Designing a minibinder for a Companilactobacillus S-layer protein

An arginine, with its long hydrocarbon stem and positively charged tip, sits in an exposed strand of our target, the S-layer protein C-terminal domain-containing protein from Companilactobacillus. What should a binder place around it, and along the surface nearby?

The target sequence is: MMSTTVFASDVTNDDYAITDEDGNSVTNNLDLDNFGVTVTSSSAQLYDINGNKISASLNQGTSWKTDNERYIGDSVYYRVSTNGYVNSSDVYLYKPINEVIKAMGDKPVVLYNNQGQLIKNSNRALAPGSTWRTDRVITVDHISYYRVSTNEFAVLSDISYVN

The starting minibinder, 88 residues long, is: PELLIEIDALDGESIMRAFYDKEKRVIYLERQKGDVVNQYGIFLNSDDVDENIKGAKKEILQIINEMNIPSDEQKQQFLDAVEKRLRQ

A model of the two together, with the target as the first chain:
Amino acid sequence: MMSTTVFASDVTNDDYAITDEDGNSVTNNLDLDNFGVTVTSSSAQLYDINGNKISASLNQGTSWKTDNERYIGDSVYYRVSTNGYVNSSDVYLYKPINEVIKAMGDKPVVLYNNQGQLIKNSNRALAPGSTWRTDRVITVDHISYYRVSTNEFAVLSDISYVN
Amino acid sequence: PELLIEIDALDGESIMRAFYDKEKRVIYLERQKGDVVNQYGIFLNSDDVDENIKGAKKEILQIINEMNIPSDEQKQQFLDAVEKRLRQ
Repeated sequence: MMSTTVFASDVTNDDYAITDEDGNSVTNNLDLDNFGVTVTSSSAQLYDINGNKISASLNQGTSWKTDNERYIGDSVYYRVSTNGYVNSSDVYLYKPINEVIKAMGDKPVVLYNNQGQLIKNSNRALAPGSTWRTDRVITVDHISYYRVSTNEFAVLSDISYVN
Repeated sequence: PELLIEIDALDGESIMRAFYDKEKRVIYLERQKGDVVNQYGIFLNSDDVDENIKGAKKEILQIINEMNIPSDEQKQQFLDAVEKRLRQ
């Protein structure tokens, strides 16, 4: 897993304000604290702050720190370098963690992919009582999933933290 | 569960094991590193032994290749141990 982090000091120069009906200015981006993205598409095209393509892309499966979520038209972008953004459709967003979790209950714990979807046609699950170091949590439709291997996640309701 | 194989992985920190639970019809594949014990259950869902062997080998290979800490020889030893036992 490799990441490149760039802390841009001047990205707001390309921000634009939208005036609401009360005359107040609102912004089209949000700061993110301690997040990363991983490329899920075969390639993630890079865009500038205005949503224009730049001549670069990120390889599938690579992970990058992100500090800003930006809205351009109807699309959401994540900043991954000083001047580079990826479209949210090409990545999944995660929060880095470092915890140990335990598969709870007396039944095997089924696994989900990085989109919060049950992994179909799999003949494997987490054995009851097994323990796993987890390095990422994702949130999909308000449900949290904890990574146990490259593309396998256990849902929060099936696990507990181990002290 | 019956222990089928145990190896010291190439990372110098992990012990890897396979177990067979005949009553539950499960192969457990395990990596122990310190106090953390990763263990998958691999289900043997067929009445056909050859289908179960094929399925278990596929899952074991996928899991071990993602870890990439056993040698190629060790990977084959896991596959062979599981097949030998399931054919009994």

Every structure and binding effect described here is a computed prediction rather than a measurement.

The arginine is R124. The binder's fourth strand runs past it, making backbone hydrogen bonds with target N123, A125, A127 and T131, while the binder's first helix faces its side chain. Each trial alters the best design so far, called the parent, and is compared with it. Initially the parent is the starting design.

Binder V36, in the fourth strand, rests against target V100 and W132. What happens when V36M puts a longer hydrophobic side chain there?

Prediction: The variant scores far below the parent and cannot be placed reliably on the target. Methionine is flexible and unbranched, so it may lack the compact shape and strand preference that valine supplies.

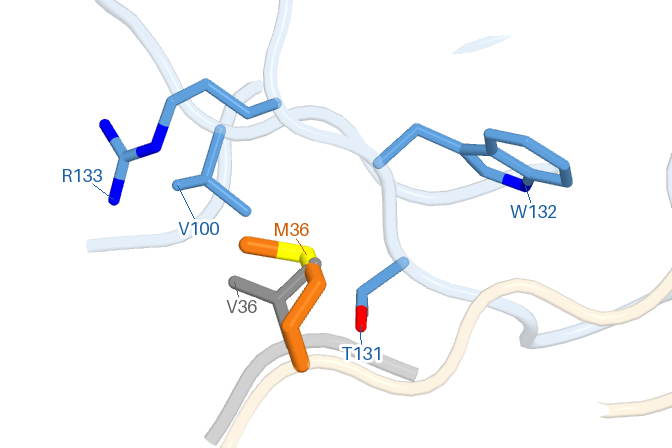
V36M beside target V100 and W132, with the old side chain gray, the new one orange and target residues blue. In every panel, a dashed line is a polar contact in that particular model; the text counts only contacts that most of the models share.

Binder D35, in a loop, only grazes target T131. Binder F43, in the fourth strand, lies against target P108, N123, R124 and A125 and pairs its backbone with N123. How does D35I/F43L fare?

Prediction: The pair is predicted to be very harmful, leaving no dependable model of the complex. Leucine may cover too little of the surface under the aromatic ring, but the loop change could also be responsible.

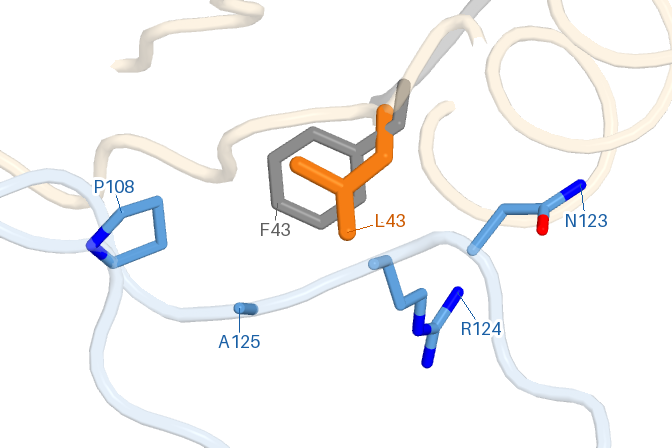
F43L among target P108, N123, R124 and A125.

In the same strand, binder V37 bonds to target T131 through its backbone. Binder Y40 touches target R124, L126 and W132 and hydrogen-bonds to E152. What would you expect from V37R/Y40F?

Prediction: This trial scores far below the parent. R37 keeps the backbone bonds and adds a hydrogen bond to the backbone of target G129, while F40 keeps the ring contacts but loses E152. Target R124 gains a salt bridge with binder E66 and loses its hydrogen bond with binder Q62. The missing tyrosine hydroxyl is a plausible cause, though this trial cannot separate the changes.

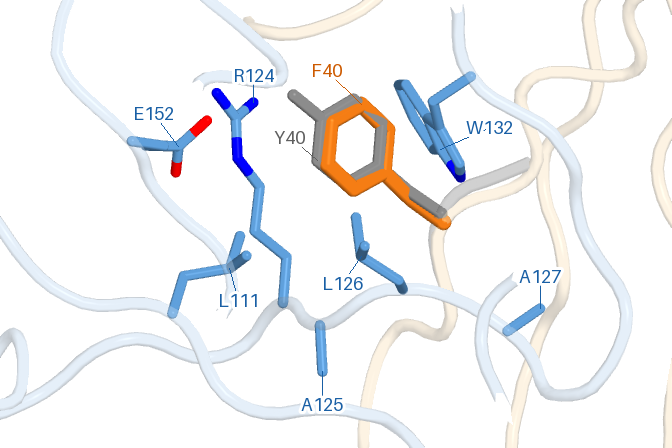
Y40F with target R124, L126, W132 and E152.

Binder N38 hydrogen-bonds to the backbone of target T131 through both its backbone and its side chain, and leans on W132. Its strand neighbour I42 just brushes target N123 and R124. Where does N38L/I42V land?

Prediction: It scores far below the parent, with no trustworthy bound arrangement. Leucine cannot make asparagine's side-chain hydrogen bond, and the smaller valine may loosen the binder's own packing. Either could contribute.

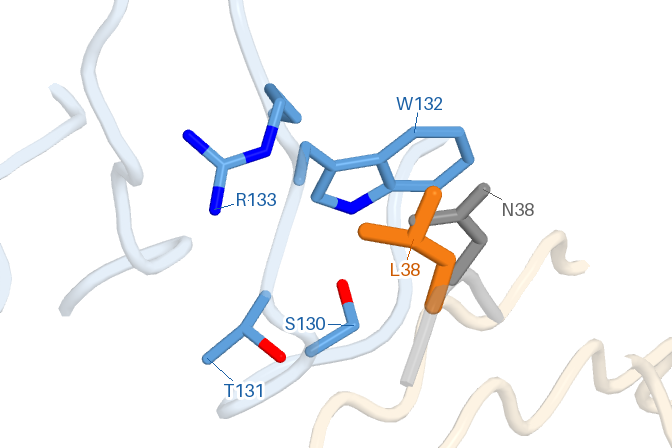
N38L, laid onto the parent's pose, near target T131 and W132.

Now take Y40F alone. The binder's tyrosine sets its ring against target R124, L126 and W132 and offers its hydroxyl to E152. Does removing that oxygen matter?

Prediction: The change is predicted to be very harmful, and the binder's position becomes uncertain. Y40F therefore needs no help from V37R to cause a large drop. The bond to E152 probably helps hold the ring in place.

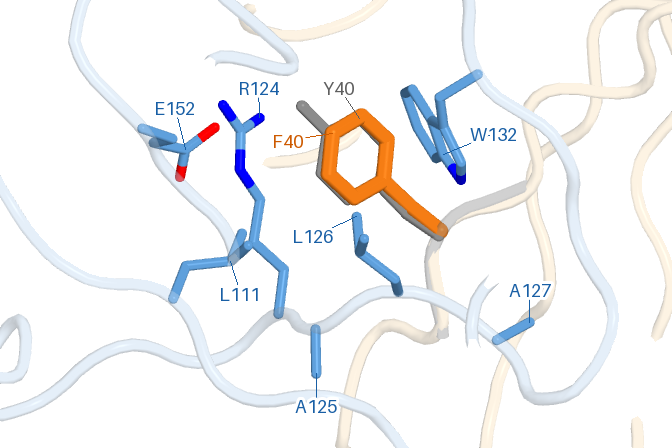
Y40F on its own, beside target R124, L126, W132 and E152.

Return to binder V36 and its contacts with target V100 and W132. What does the extra carbon of V36I do?

Prediction: It is predicted to be harmless but brings no gain, so valine stays. I36 still meets V100 and trades W132 for target R133. Isoleucine branches next to the backbone as valine does, which may explain why it is tolerated where methionine is not.

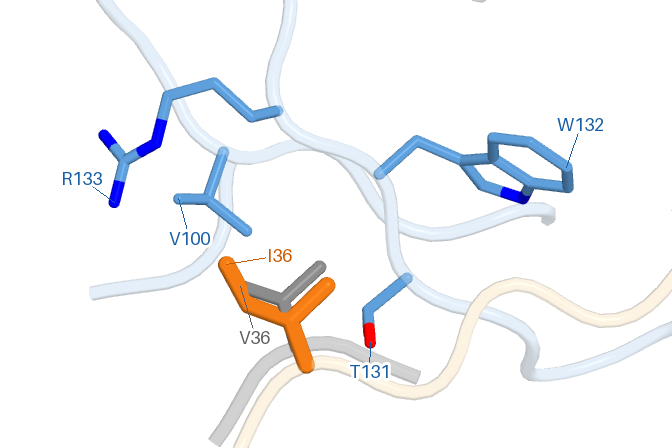
V36I with target V100, W132 and R133.

Binder E66, in the first helix, holds its negative charge close to that of target E152. What follows when E66N makes the position neutral?

Prediction: The variant scores about level with the parent and is not kept. N66 has no lasting contact with the target. Perhaps the repulsion is mild, or removing it achieves little without a new interaction.

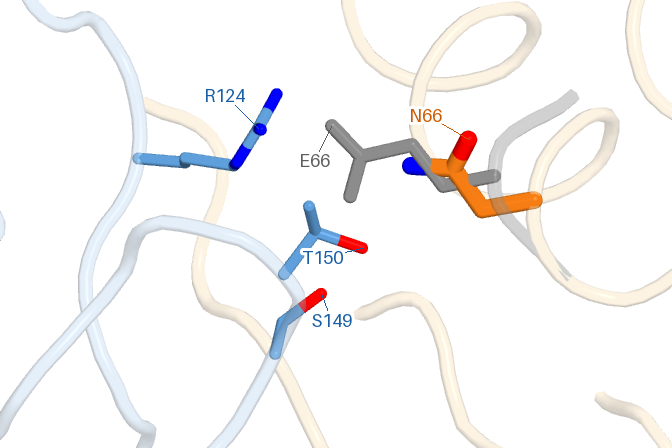
E66N near target R124, S149 and T150.

Binder A56, in the same helix, has no persistent contact with the target. Does enlarging it through A56I make a difference?

Prediction: A56I scores far below the parent. I56 does not engage the target either, and the hydrogen bond from binder Q62 to target R124 disappears. Direct contacts at this position explain nothing, but the added bulk might shift the helix within the binder.

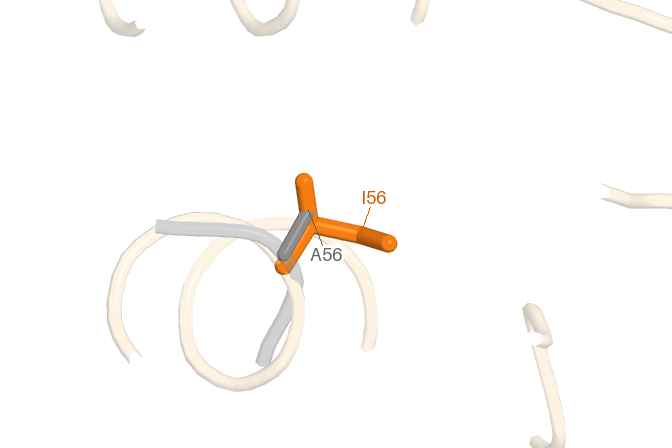
A56I, with no target residue close enough to be drawn.

Binder E59, further along the helix, touches target N123 and R124, hydrogen-bonding to the backbone of the former and forming a salt bridge with the latter. How does the similarly shaped amide of E59Q compare?

Prediction: The swap is predicted to be very harmful. Q59 touches R124 and hydrogen-bonds to it, but the salt bridge and the N123 contacts are gone, as is binder Q62's bond to R124. The negative charge itself appears to matter.

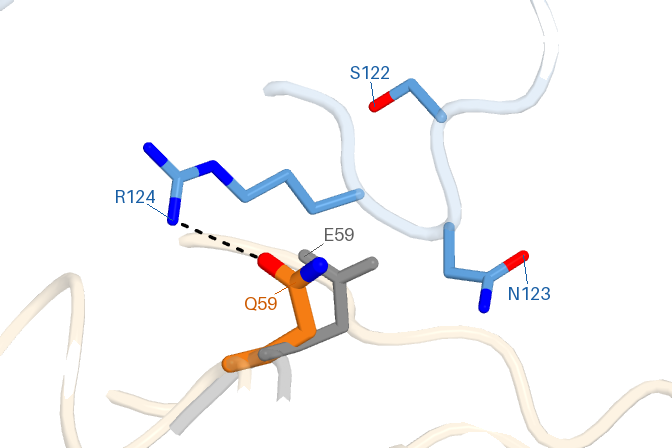
E59Q facing target S122, N123 and R124.

A helical turn later, binder I63 lies against target R124. What do you expect of I63K?

Prediction: Lysine scores far below isoleucine, and no convincing complex emerges. It probably replaces a snug hydrophobic support with a positive charge that repels the arginine.

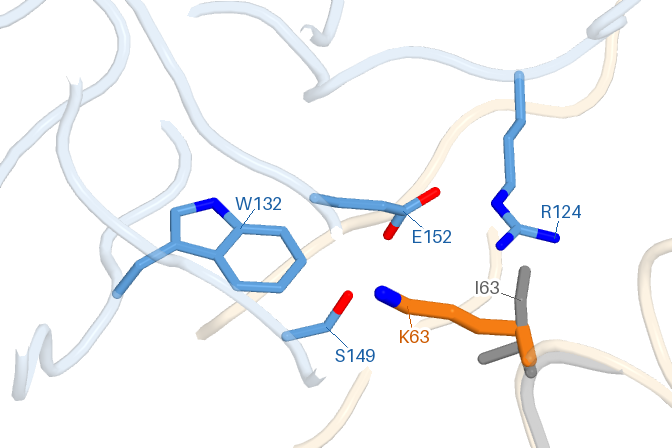
I63K, laid onto the parent's pose, near target R124, W132 and E152.

Binder I42 makes only glancing contact with target N123 and R124, whereas binder I63 presses on R124. What if I42K/I63V charges the first position and shortens the second?

Prediction: Together the changes are predicted to be very harmful, and the binding geometry is unresolved. A lysine near R124 may be repelled, and valine may leave a gap beside it, but neither effect is isolated.

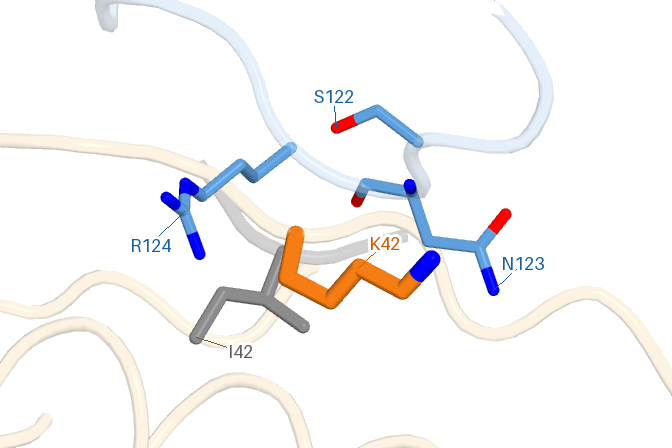
I42K, overlaid on the parent's pose, beside target S122, N123 and R124.

Binder Y28 reaches from the third strand to touch target A127. How does Y28Q turn out?

Prediction: It scores far below the parent, without a reliable placement on the target. A flexible polar side chain is probably a poor cover for alanine's methyl group, and the ring may also support the binder's own sheet.

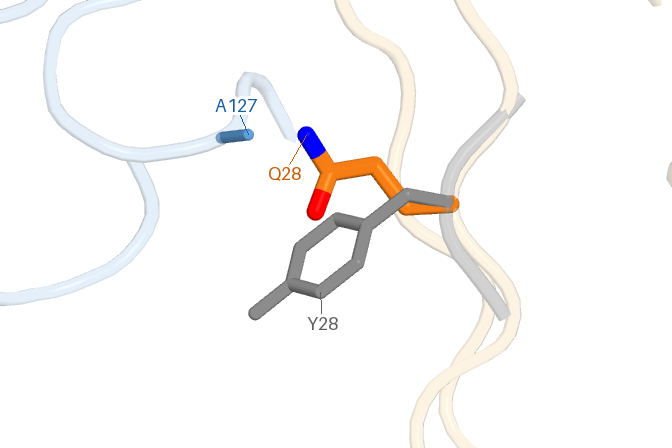
Y28Q, overlaid on the parent's pose, next to target A127.

Consider again binder V37, whose backbone bonds to target T131, and binder Y40, which meets target R124, L126, W132 and E152. What comes of making both smaller with V37A/Y40L?

Prediction: The combination is predicted to be very harmful and yields no credible bound model. Leucine lacks the hydroxyl, as phenylalanine does, and gives up the ring too. That may be enough, though alanine's weaker preference for strands could add to the loss.

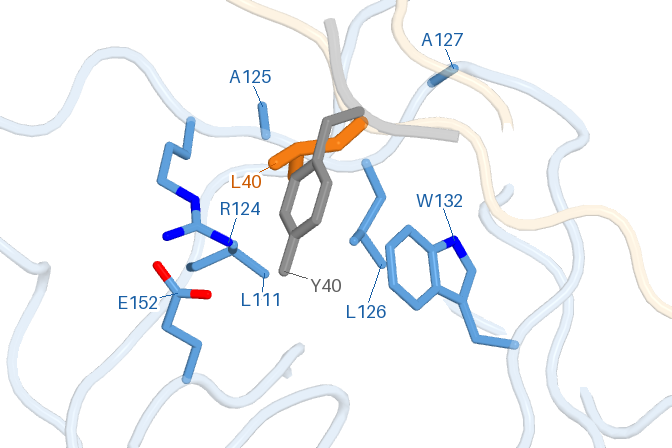
Y40L among target R124, L126, W132 and E152.

Binder N38 engages target T131 and W132, and binder F43 covers target P108 and N123 through A125. N38L/F43Q makes the polar position hydrophobic and the hydrophobic one polar. What is the result?

Prediction: The variant scores far below the parent, and its docking is uncertain. Losing the phenyl ring is a reasonable suspect, but N38L appears in an earlier losing pair as well, so the blame cannot be assigned.

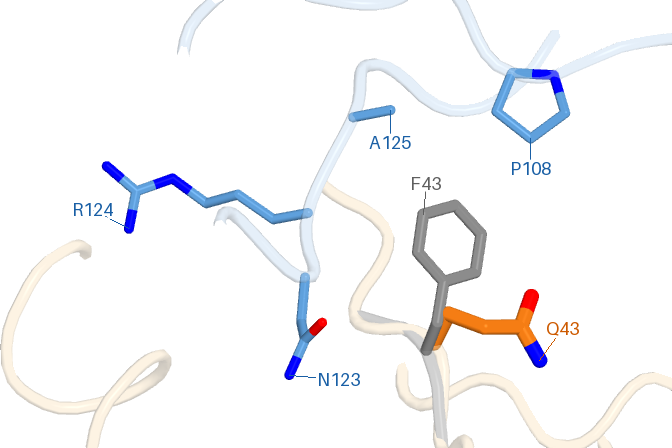
F43Q, laid onto the parent's pose, with target P108, N123, R124 and A125.

On the helix, binder Q62 hydrogen-bonds to target R124, and binder E66 sits near the like-charged target E152. What happens when Q62D/E66D puts aspartate at both positions?

Prediction: This variant scores above the parent and becomes the new parent. D62 forms a salt bridge with R124, while D66 hydrogen-bonds to the backbone and side chain of target T150 and no longer crowds E152. Added attraction to the arginine and a better-placed short acid could both help, so the credit belongs to the pair.

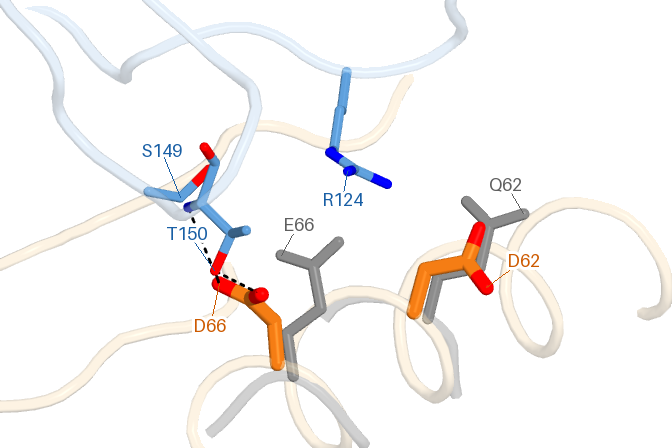
Q62D and E66D with target R124, S149 and T150.

With both aspartates in place, binder I63 still rests on target R124. How does its isomer do in I63L?

Prediction: Leucine is predicted to be very harmful, so isoleucine stays. L63 also touches R124, and the contacts do not explain the drop. Isoleucine's particular branching may fit better against the arginine or within the binder.

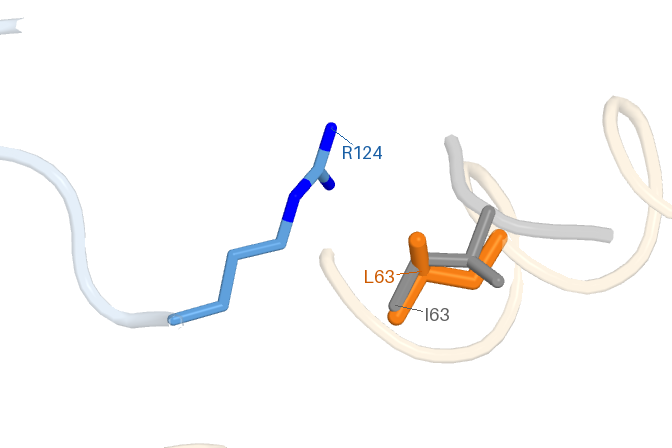
I63L against target R124.

Binder G41, in the fourth strand, pairs its backbone with target A125 and has no side chain. What happens when G41V gives it one?

Prediction: The change is predicted to be helpful and is carried into the parent. V41 keeps the backbone pairing and adds contact with target P108 and A127. It likely fills a small hydrophobic space, and it may also steady the strand better than flexible glycine.

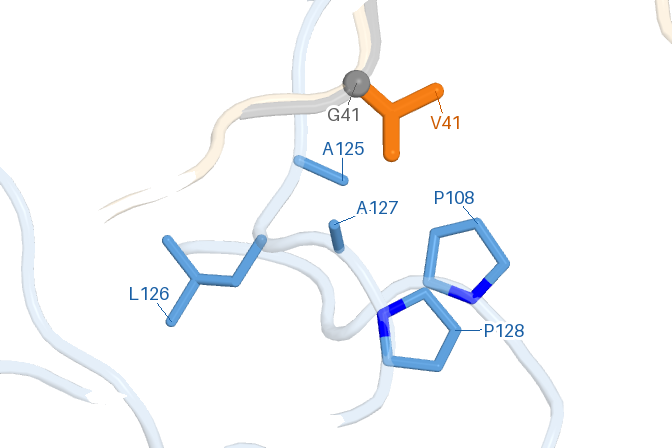
G41V beside target P108, A125 and A127.

In this parent, binder N38 pairs its backbone with target T131 and touches W132, though its earlier side-chain hydrogen bond is absent. What does removing the side chain with N38G do?

Prediction: The variant scores about the same as the parent, which keeps its asparagine. G38 loses the W132 contact but preserves the pairing with T131, suggesting that the backbone does most of the work here.

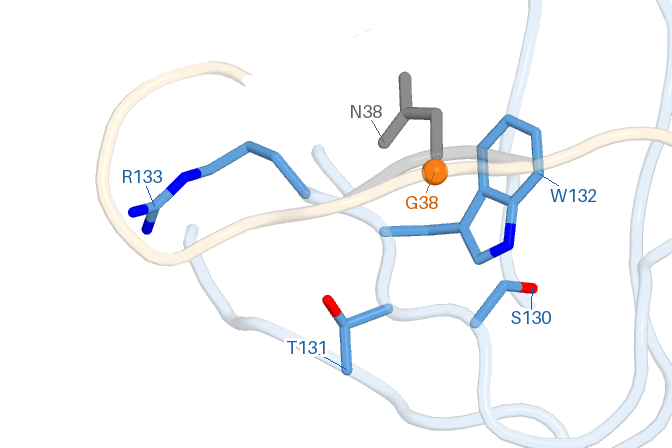
N38G near target S130, T131 and W132.

The best design of the series carries G41V/Q62D/E66D and scores far above the start, with a confidently predicted interface. Its sequence is: PELLIEIDALDGESIMRAFYDKEKRVIYLERQKGDVVNQYVIFLNSDDVDENIKGAKKEILDIINDMNIPSDEQKQQFLDAVEKRLRQ

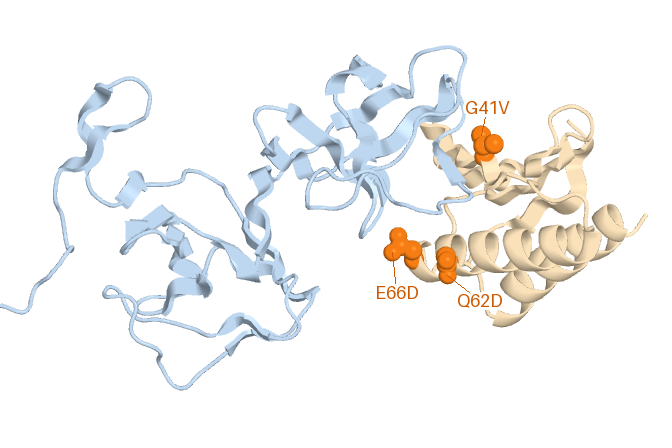
The whole final complex, with the target pale blue, the binder pale orange and the side chains that differ from the start as orange spheres.

So what does this target want from a binder? The predictions favor a strand whose backbone pairs with target N123, A125, A127 and T131. Along it, they favor valine or isoleucine at binder position 36, a tyrosine at 40 whose hydroxyl reaches target E152, and valine at 41 against target P108 and A127. Position 38 can do without a side chain. The binder's aromatic Y28 is worth keeping, and probably F43 too, although that residue is changed only in pairs.

Around target R124, the predictions favor a helix with glutamate at 59, isoleucine at 63, and aspartates together at 62 and 66, the first meeting the arginine and the second target T150. They argue against methionine at 36, losing the hydroxyl at 40, a bulky isoleucine at 56, neutralizing 59, and lysine or even leucine at 63. The favored binder pairs with the target's backbone and surrounds its arginine with closely fitted hydrophobic groups and negative charge.